Side-chain substitutions in a minibinder for ribosome-binding factor A

The target is ribosome-binding factor A from Bacteroidales, or possibly one domain of it: MENTRLNRIERLLQKELGDMFIHVSSTFKGTILSVSEVRISPDLSVAKAYISVFPQSQSEYVIETLKNSSRSIRYELGKRIKNQVRVIPELIFKLDETLDKLETIDRLLAIDRDAVNAAEENDSEPQKD

The starting design was a 63-residue minibinder: QEKSVSELRFYLIFIRIMKGGQAVEAAENGDEEEYRKIMKEMKEMIKETMKKIEEQEKKEKAQ

Computed backbone of the complex, before any changes:
Amino acid sequence: MENTRLNRIERLLQKELGDMFIHVSSTFKGTILSVSEVRISPDLSVAKAYISVFPQSQSEYVIETLKNSSRSIRYELGKRIKNQVRVIPELIFKLDETLDKLETIDRLLAIDRDAVNAAEENDSEPQKD
Amino acid sequence: QEKSVSELRFYLIFIRIMKGGQAVEAAENGDEEEYRKIMKEMKEMIKETMKKIEEQEKKEKAQ
Repeated sequence: MENTRLNRIERLLQKELGDMFIHVSSTFKGTILSVSEVRISPDLSVAKAYISVFPQSQSEYVIETLKNSSRSIRYELGKRIKNQVRVIPELIFKLDETLDKLETIDRLLAIDRDAVNAAEENDSEPQKD
Repeated sequence: QEKSVSELRFYLIFIRIMKGGQAVEAAENGDEEEYRKIMKEMKEMIKETMKKIEEQEKKEKAQ
């Protein structure tokens, strides 16, 4: 079944990327970086990996650096899964925005009366990259 | 244990990710002392890791 195959590949990618990230990031204190979800395109050519970053203040730098390193990360992923998939998908890294959206909403609700325009600056979706 | 060239290059990526993120945070907080400390640590870690990569590349090519 096509949905079963996509689900299997998504779980494989989430497990292997998650293991790679946890293993290497555990040697660094002060930053937590994990893979929260992987979604693969129906044609299996692209995988979106959603990344949780804590503290959130580091998230923009982390995601930008991951984007710039995506080919090297894909190479390492490929070495781990080459016997389980025919083609290693391209990796697109996105922030897991659940916490980010909550903080934005809190800012909008808590901003003082003169800071109304700040909300428009922070209404950035991942699509702007 | 000896890391492969590939593992060392992967680690190098994460030095930039993790220490770079911490440096940006320190800069945003106006903590110049912490920023300089983090940047010094990052440069040292990168230099050490690049040296290990060069040594490991020689070993792997000699095999």

The site on the target is largely helical. It includes the nonpolar residues Met20, Phe21, Val24, Phe28, Leu33, Val62, Leu66 and Ile73, along with Ser57, Gln58, Tyr61 and the charged Glu76, Lys79 and Arg80. All structures and binding effects described here are model predictions, not experimental findings. Each step modified the parent, meaning the best design up to that point. Substitutions always refer to the binder and lie in its first helix unless noted.

Step 1. Lys19→Leu + Gly21→Ala + Glu28→Arg was applied to the starting design, which had no reliable pose from which to read contacts. The variant ranked higher and became the parent. Leu19 lay against target Phe28, Ala21 met target Gln58 and Tyr61, and Arg28 hydrogen-bonded to the backbone of target Ser57. Added nonpolar surface and alanine's preference for helices may both have helped, but the three effects could not be separated.

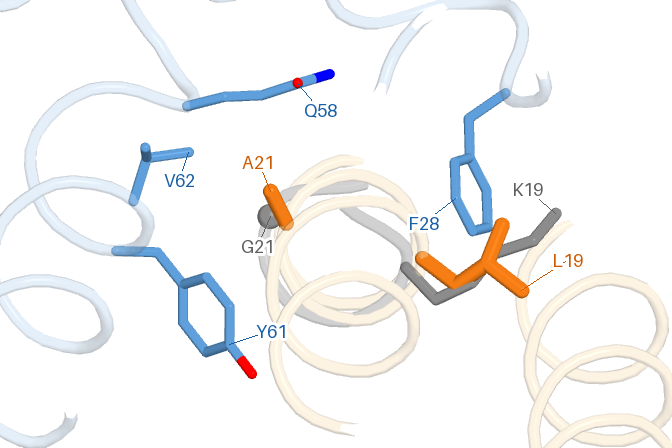
Gly21→Ala and Lys19→Leu beside target Phe28, Gln58, Tyr61 and Val62, with old side chains gray, new ones orange and target residues blue. These views use one predicted model apiece and draw its polar contacts as dashes; only those that persist from model to model count as bonds in the text.

Step 2. Glu7→Lys reversed a negative charge that sat close to another, target Glu76. The variant ranked far lower and was discarded. No dependable pose remained. Although lysine might seem a good partner for Glu76, the target's Lys79 and Arg80 probably made this neighborhood unfavorable for a positive charge.

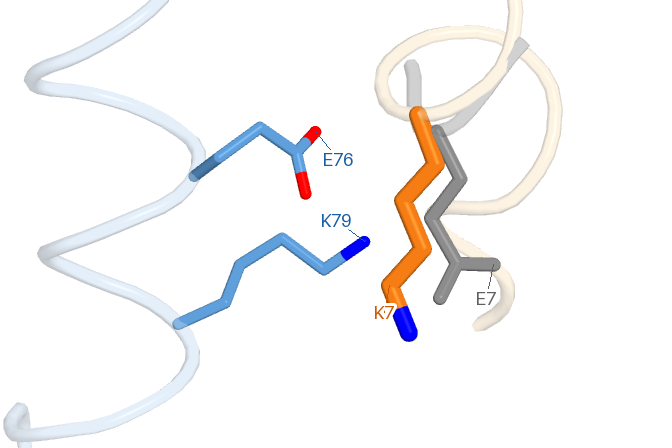
Glu7→Lys, laid onto the parent's pose, with target Glu76 and Lys79.

Step 3. Glu7→Asp + Tyr11→Glu shortened the acid near target Glu76 and replaced a ring that rested on target Phe28. The modelled interface improved, and both substitutions were kept. Asp7 formed a salt bridge with target Arg80, while Glu11 only grazed target His23. Binder Phe14 gained target Leu66 and Ile73, and binder Ile13 shifted from target Ser69 to Ser72, though hydrogen bonds to target Lys79 and Tyr61 disappeared. The salt bridge and the reseated helix are both plausible contributors.

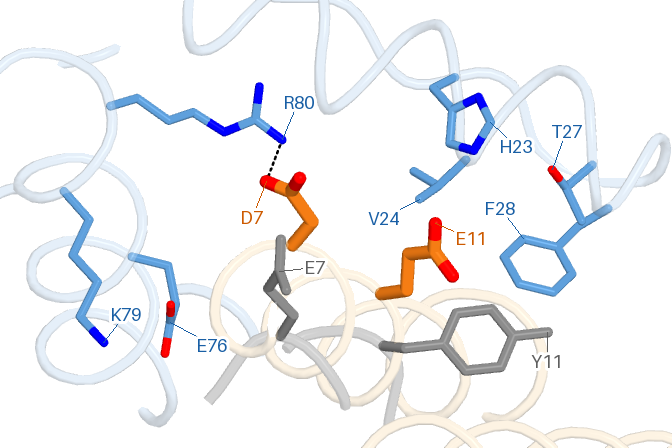
Tyr11→Glu and Glu7→Asp with target His23, Phe28, Glu76 and Arg80.

Step 4. Phe14→Tyr added a hydroxyl to a ring surrounded by target Phe21, Val24, Leu33, Leu66 and Ile73. The result is expected to be a much weaker binder, and the parent stayed. The variant could not be placed with confidence. Burying a hydroxyl without a hydrogen-bond partner is costly, and this nonpolar pocket probably offered neither a partner nor the room.

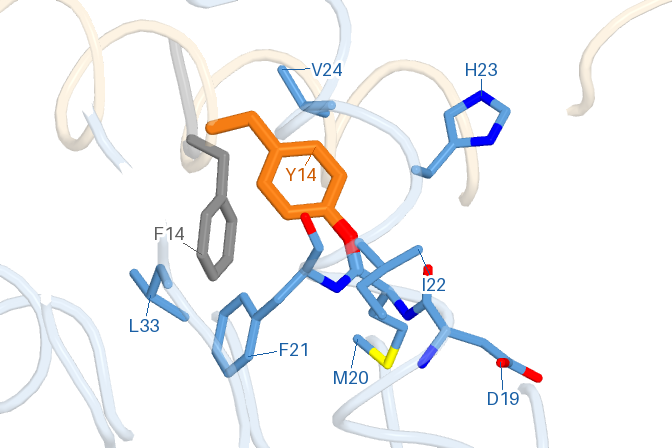
Phe14→Tyr among target Met20, Phe21, Val24 and Leu33.

Step 5. Asp7→Met + Ile13→Lys replaced the partner of target Arg80 and a side chain touching target Ser72 and Ile73. This pair ranked far worse and was dropped. Its position on the target was uncertain. Either losing the salt bridge or putting a charge against Ile73 could have been responsible.

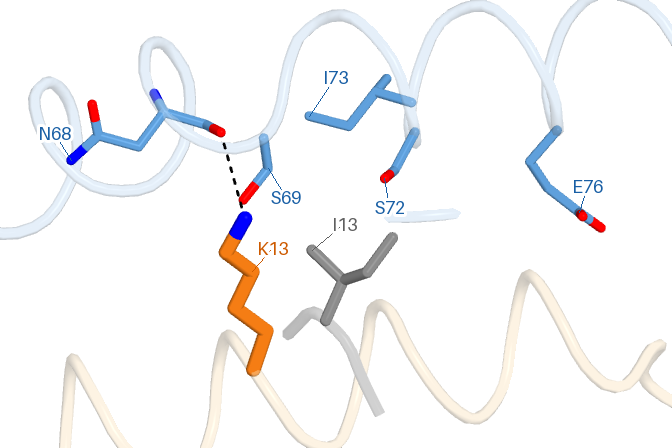
Ile13→Lys near target Ser69, Ser72, Ile73 and Glu76.

Step 6. Met18→Ile altered a residue in contact with target Val24, Phe28, Thr31 and Leu33. The design ranked better and took over as parent. Ile18 retained Phe28, Thr31 and Leu33 but no longer reached Val24, and binder Gln22 lost touch with target Gly30. Lost contacts do not explain a gain, but the more rigid isoleucine may have fitted this patch at a lower cost in flexibility.

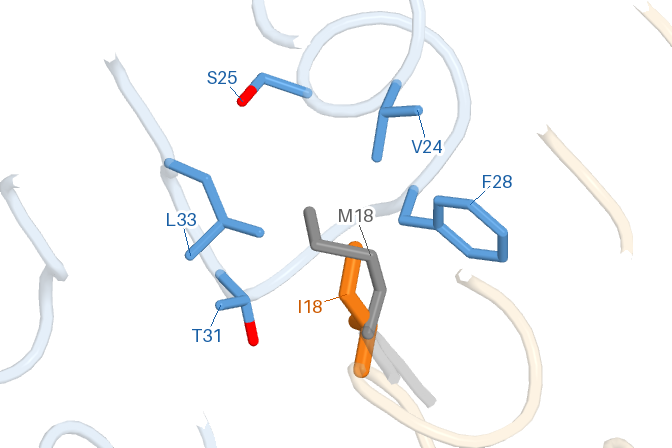
Met18→Ile with target Val24, Phe28, Thr31 and Leu33.

Step 7. In Ile15→Thr + Glu25→Gln, the isoleucine had leaned on target Phe28, and the glutamate had hydrogen-bonded to target Ser57 and Gln58. The modelled interface deteriorated, so neither substitution was retained. Thr15 still touched Phe28, and Gln25 kept the hydrogen bonds but no longer packed against Gln58. Threonine may have covered the ring less well, or the neutral amide may have made weaker hydrogen bonds.

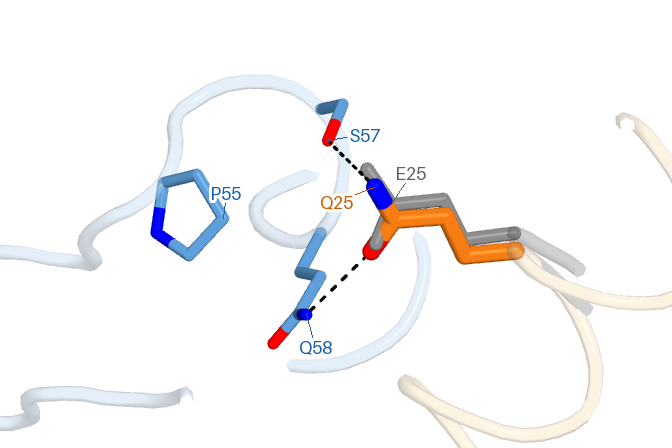
Glu25→Gln beside target Pro55, Ser57 and Gln58.

Step 8. Lys3→Glu + Ile15→Tyr + Ile17→His changed a loop residue that brushed target His23, an isoleucine on target Phe28, and another against target Val62, Thr65 and Leu66. The variant ranked far below the parent and was set aside. The model found no convincing pose. A polar histidine facing Val62 and Leu66 is a likely liability, although the other two substitutions could share the blame.

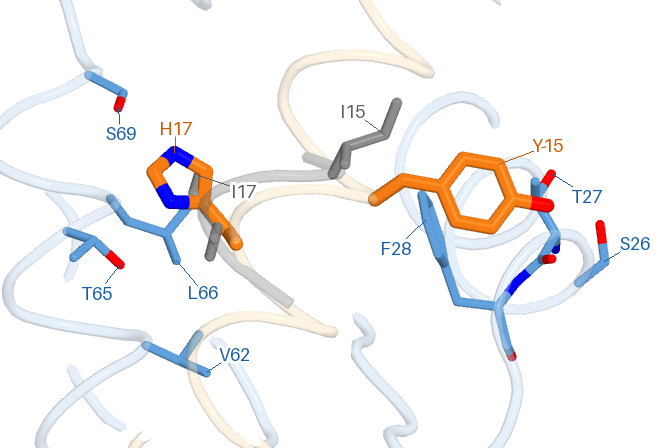
Ile17→His and Ile15→Tyr, laid onto the parent's pose, with target Phe28, Val62, Thr65 and Leu66.

Step 9. Ile17→Phe + Ile18→Gln + Ala21→Glu replaced the residues covering, respectively, the target's Val62, Thr65 and Leu66, its Phe28, Thr31 and Leu33, and its Gln58 and Tyr61. A much weaker binder was predicted, and the parent was unchanged. The binding mode became unclear. Crowding at positions 17 or 21 and a polar amide on the nonpolar patch at 18 are all possible causes.

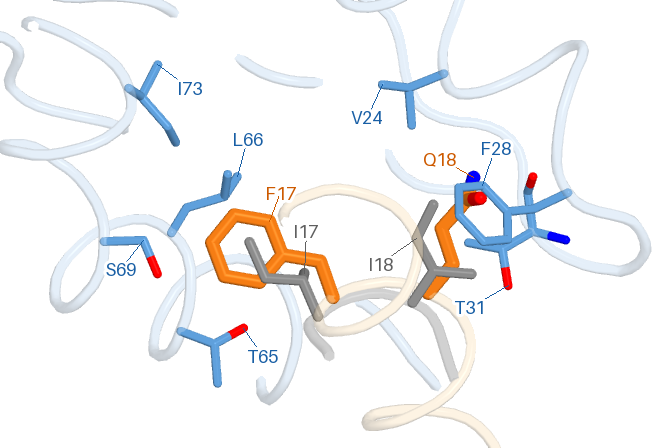
Ile17→Phe and Ile18→Gln, laid onto the parent's pose, with target Phe28, Thr31, Thr65 and Leu66.

Step 10. Ala21→Tyr + Gln22→Asn enlarged the residue facing target Gln58 and Tyr61, and shortened one that hydrogen-bonded to target Thr31 and the Lys29 backbone. The pair ranked much lower and was not kept. Again no reliable pose emerged. Tyrosine may have been too bulky, or asparagine too short to reach the target's loop.

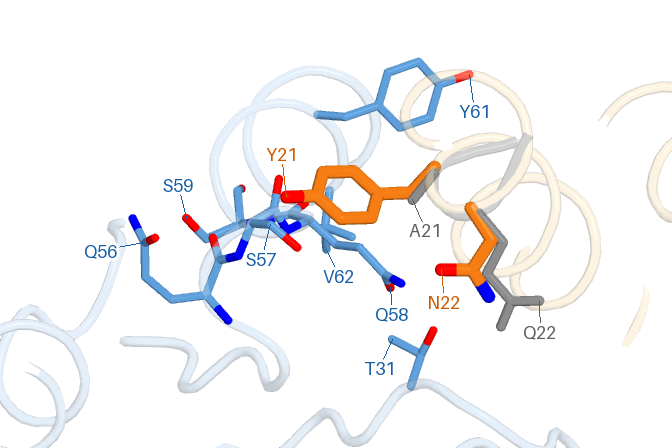
Ala21→Tyr and Gln22→Asn, laid onto the parent's pose, with target Thr31, Gln58 and Tyr61.

Step 11. Glu11→Ala + Ile18→Ala trimmed a glutamate that by now hydrogen-bonded to target His23 and the isoleucine on target Phe28, Thr31 and Leu33. The modelled interface deteriorated sharply, and the parent stood. Ala11 made no consistent contact, and Ala18 fell short of Leu33. Binder Gln22 regained target Gly30, but binder Phe10 lost target Val24 and binder Phe14 lost target Ile73, suggesting that the truncations loosened the surrounding packing.

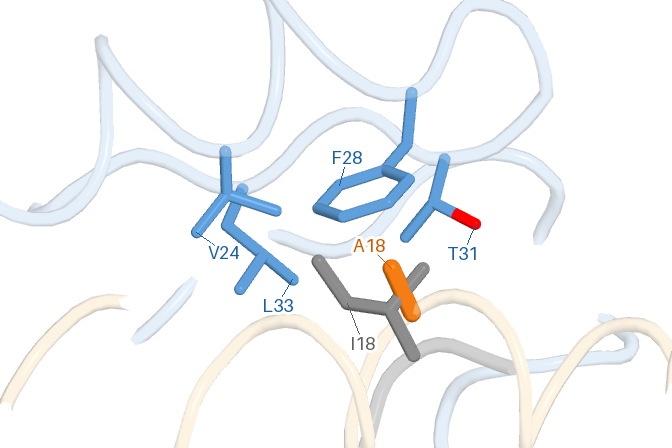
Ile18→Ala with target Val24, Phe28, Thr31 and Leu33.

Step 12. Gly20→Met + Met45→Leu changed a glycine at the edge of target Tyr61 and a second-helix residue touching target Phe28. The variant ranked worse and was rejected. Met20 packed against Tyr61 and Leu45 still met Phe28, so the contacts did not account for the decline.

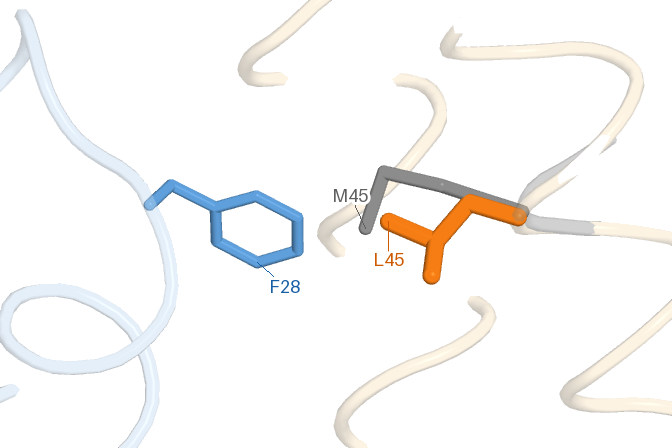
Met45→Leu beside target Phe28.

Step 13. Arg16→Pro replaced a residue that made only glancing contact with target Tyr61. This variant is expected to be a stronger binder, and it became the parent. Pro16 was just as peripheral, but binder Asp7 now touched target His23 and binder Glu11 reached target Thr27. Proline usually disrupts a helix, so the result is unusual; a small bend may have brought these residues closer to the target.

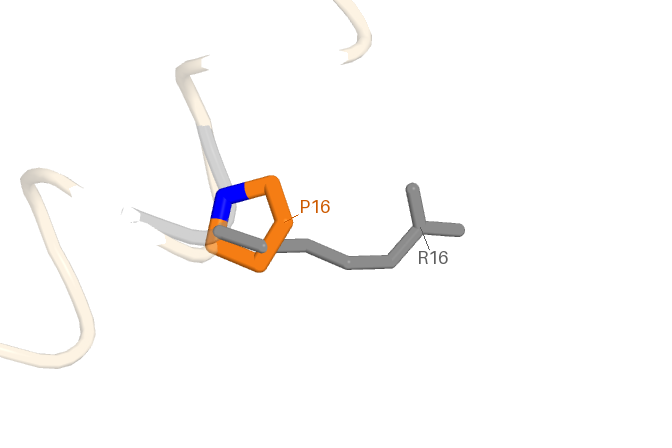
Arg16→Pro, with no target residue close enough to be drawn.

Step 14. Gly20→Ala + Gln22→Glu added a methyl group near target Tyr61 and turned the amide bonded to target Thr31 and the Lys29 backbone into an acid. The design ranked far lower and was abandoned. It had no trustworthy pose. Charged glutamate cannot donate a hydrogen bond as glutamine does, which may explain the loss, though position 20 may also have needed glycine.

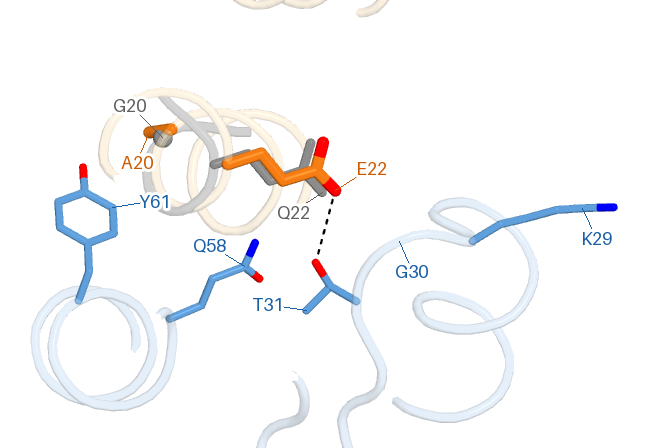
Gln22→Glu and Gly20→Ala with target Lys29, Gly30, Thr31 and Tyr61.

Step 15. Val5→Ala + Phe14→Met changed a residue with no persistent target contact and the ring lying among target Phe21, Val24, Phe28, Leu33, Leu66 and Ile73. The modelled interface improved, and the pair was carried forward. Ala5 remained off the interface, and Met14 touched only Val24 and Leu66. Binder Leu19 regained target Phe28, binder Glu11 exchanged target His23 for Val24, and binder Phe10 lost target Glu76. Flexible, nonpolar methionine may have let the helix settle, or alanine may have stabilized it.

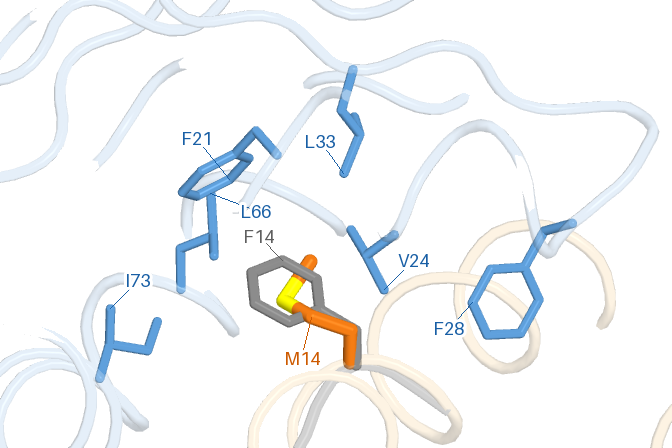
Phe14→Met among target Phe21, Val24, Phe28, Leu33, Leu66 and Ile73.

Step 16. Val24→Tyr + Arg28→Tyr replaced a valine against target Tyr61 and an arginine that now scarcely reached target Ser57. The ranking was essentially unchanged, and the parent was retained. Tyr24 kept the contact with Tyr61, while Tyr28 made no lasting one. These positions probably had room to spare and little to gain from larger rings.

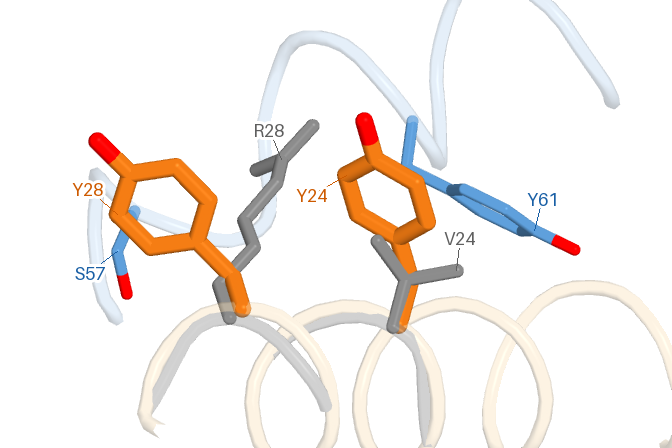
Val24→Tyr and Arg28→Tyr with target Ser57 and Tyr61.

The best design was that of step 15, which ranked far above the start and had a confidently predicted interface: QEKSASDLRFELIMIPIILGAQAVEAARNGDEEEYRKIMKEMKEMIKETMKKIEEQEKKEKAQ

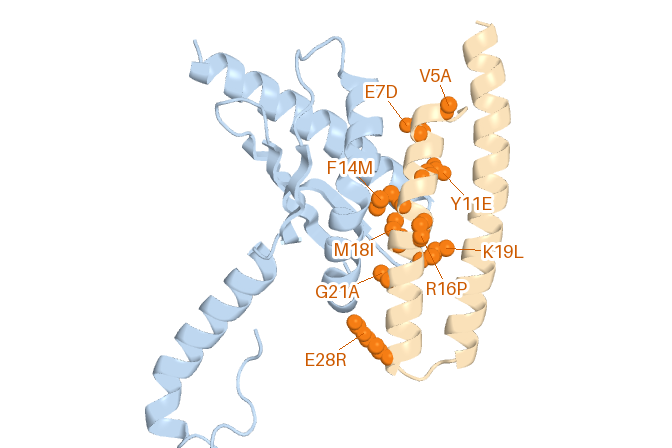
The final complex, with the target pale blue, the binder pale orange and side chains that differ from the start shown as orange spheres.

For this target, the predictions favor a helix with a nonpolar center. Binder Phe10 covers target Met20, Phe21, Val24 and Ile73, while binder Ile13, Met14 and Ile17 extend the packing across target Ile73, Leu66 and Val62. Binder Ile15, Ile18, Leu19 and Met45 surround target Phe28. Position 14 accepted phenylalanine or methionine but not tyrosine, and position 18 did best with isoleucine.

Polar residues anchor the edges. At one end, binder Ser6 and an acid at position 7 engage target Arg80, and binder Glu11 hydrogen-bonds to target Thr27. At the other, binder Gln22 bonds to target Lys29 and Thr31, and binder Glu25 to target Ser57 and Gln58.

The predictions most clearly disfavor a positive charge at binder position 7 and a hydroxyl on the ring at 14. Combined substitutions also argue, less directly, against polar residues at 13, 15, 17 and 18, against enlarging Gly20 or Ala21, and against replacing Gln22.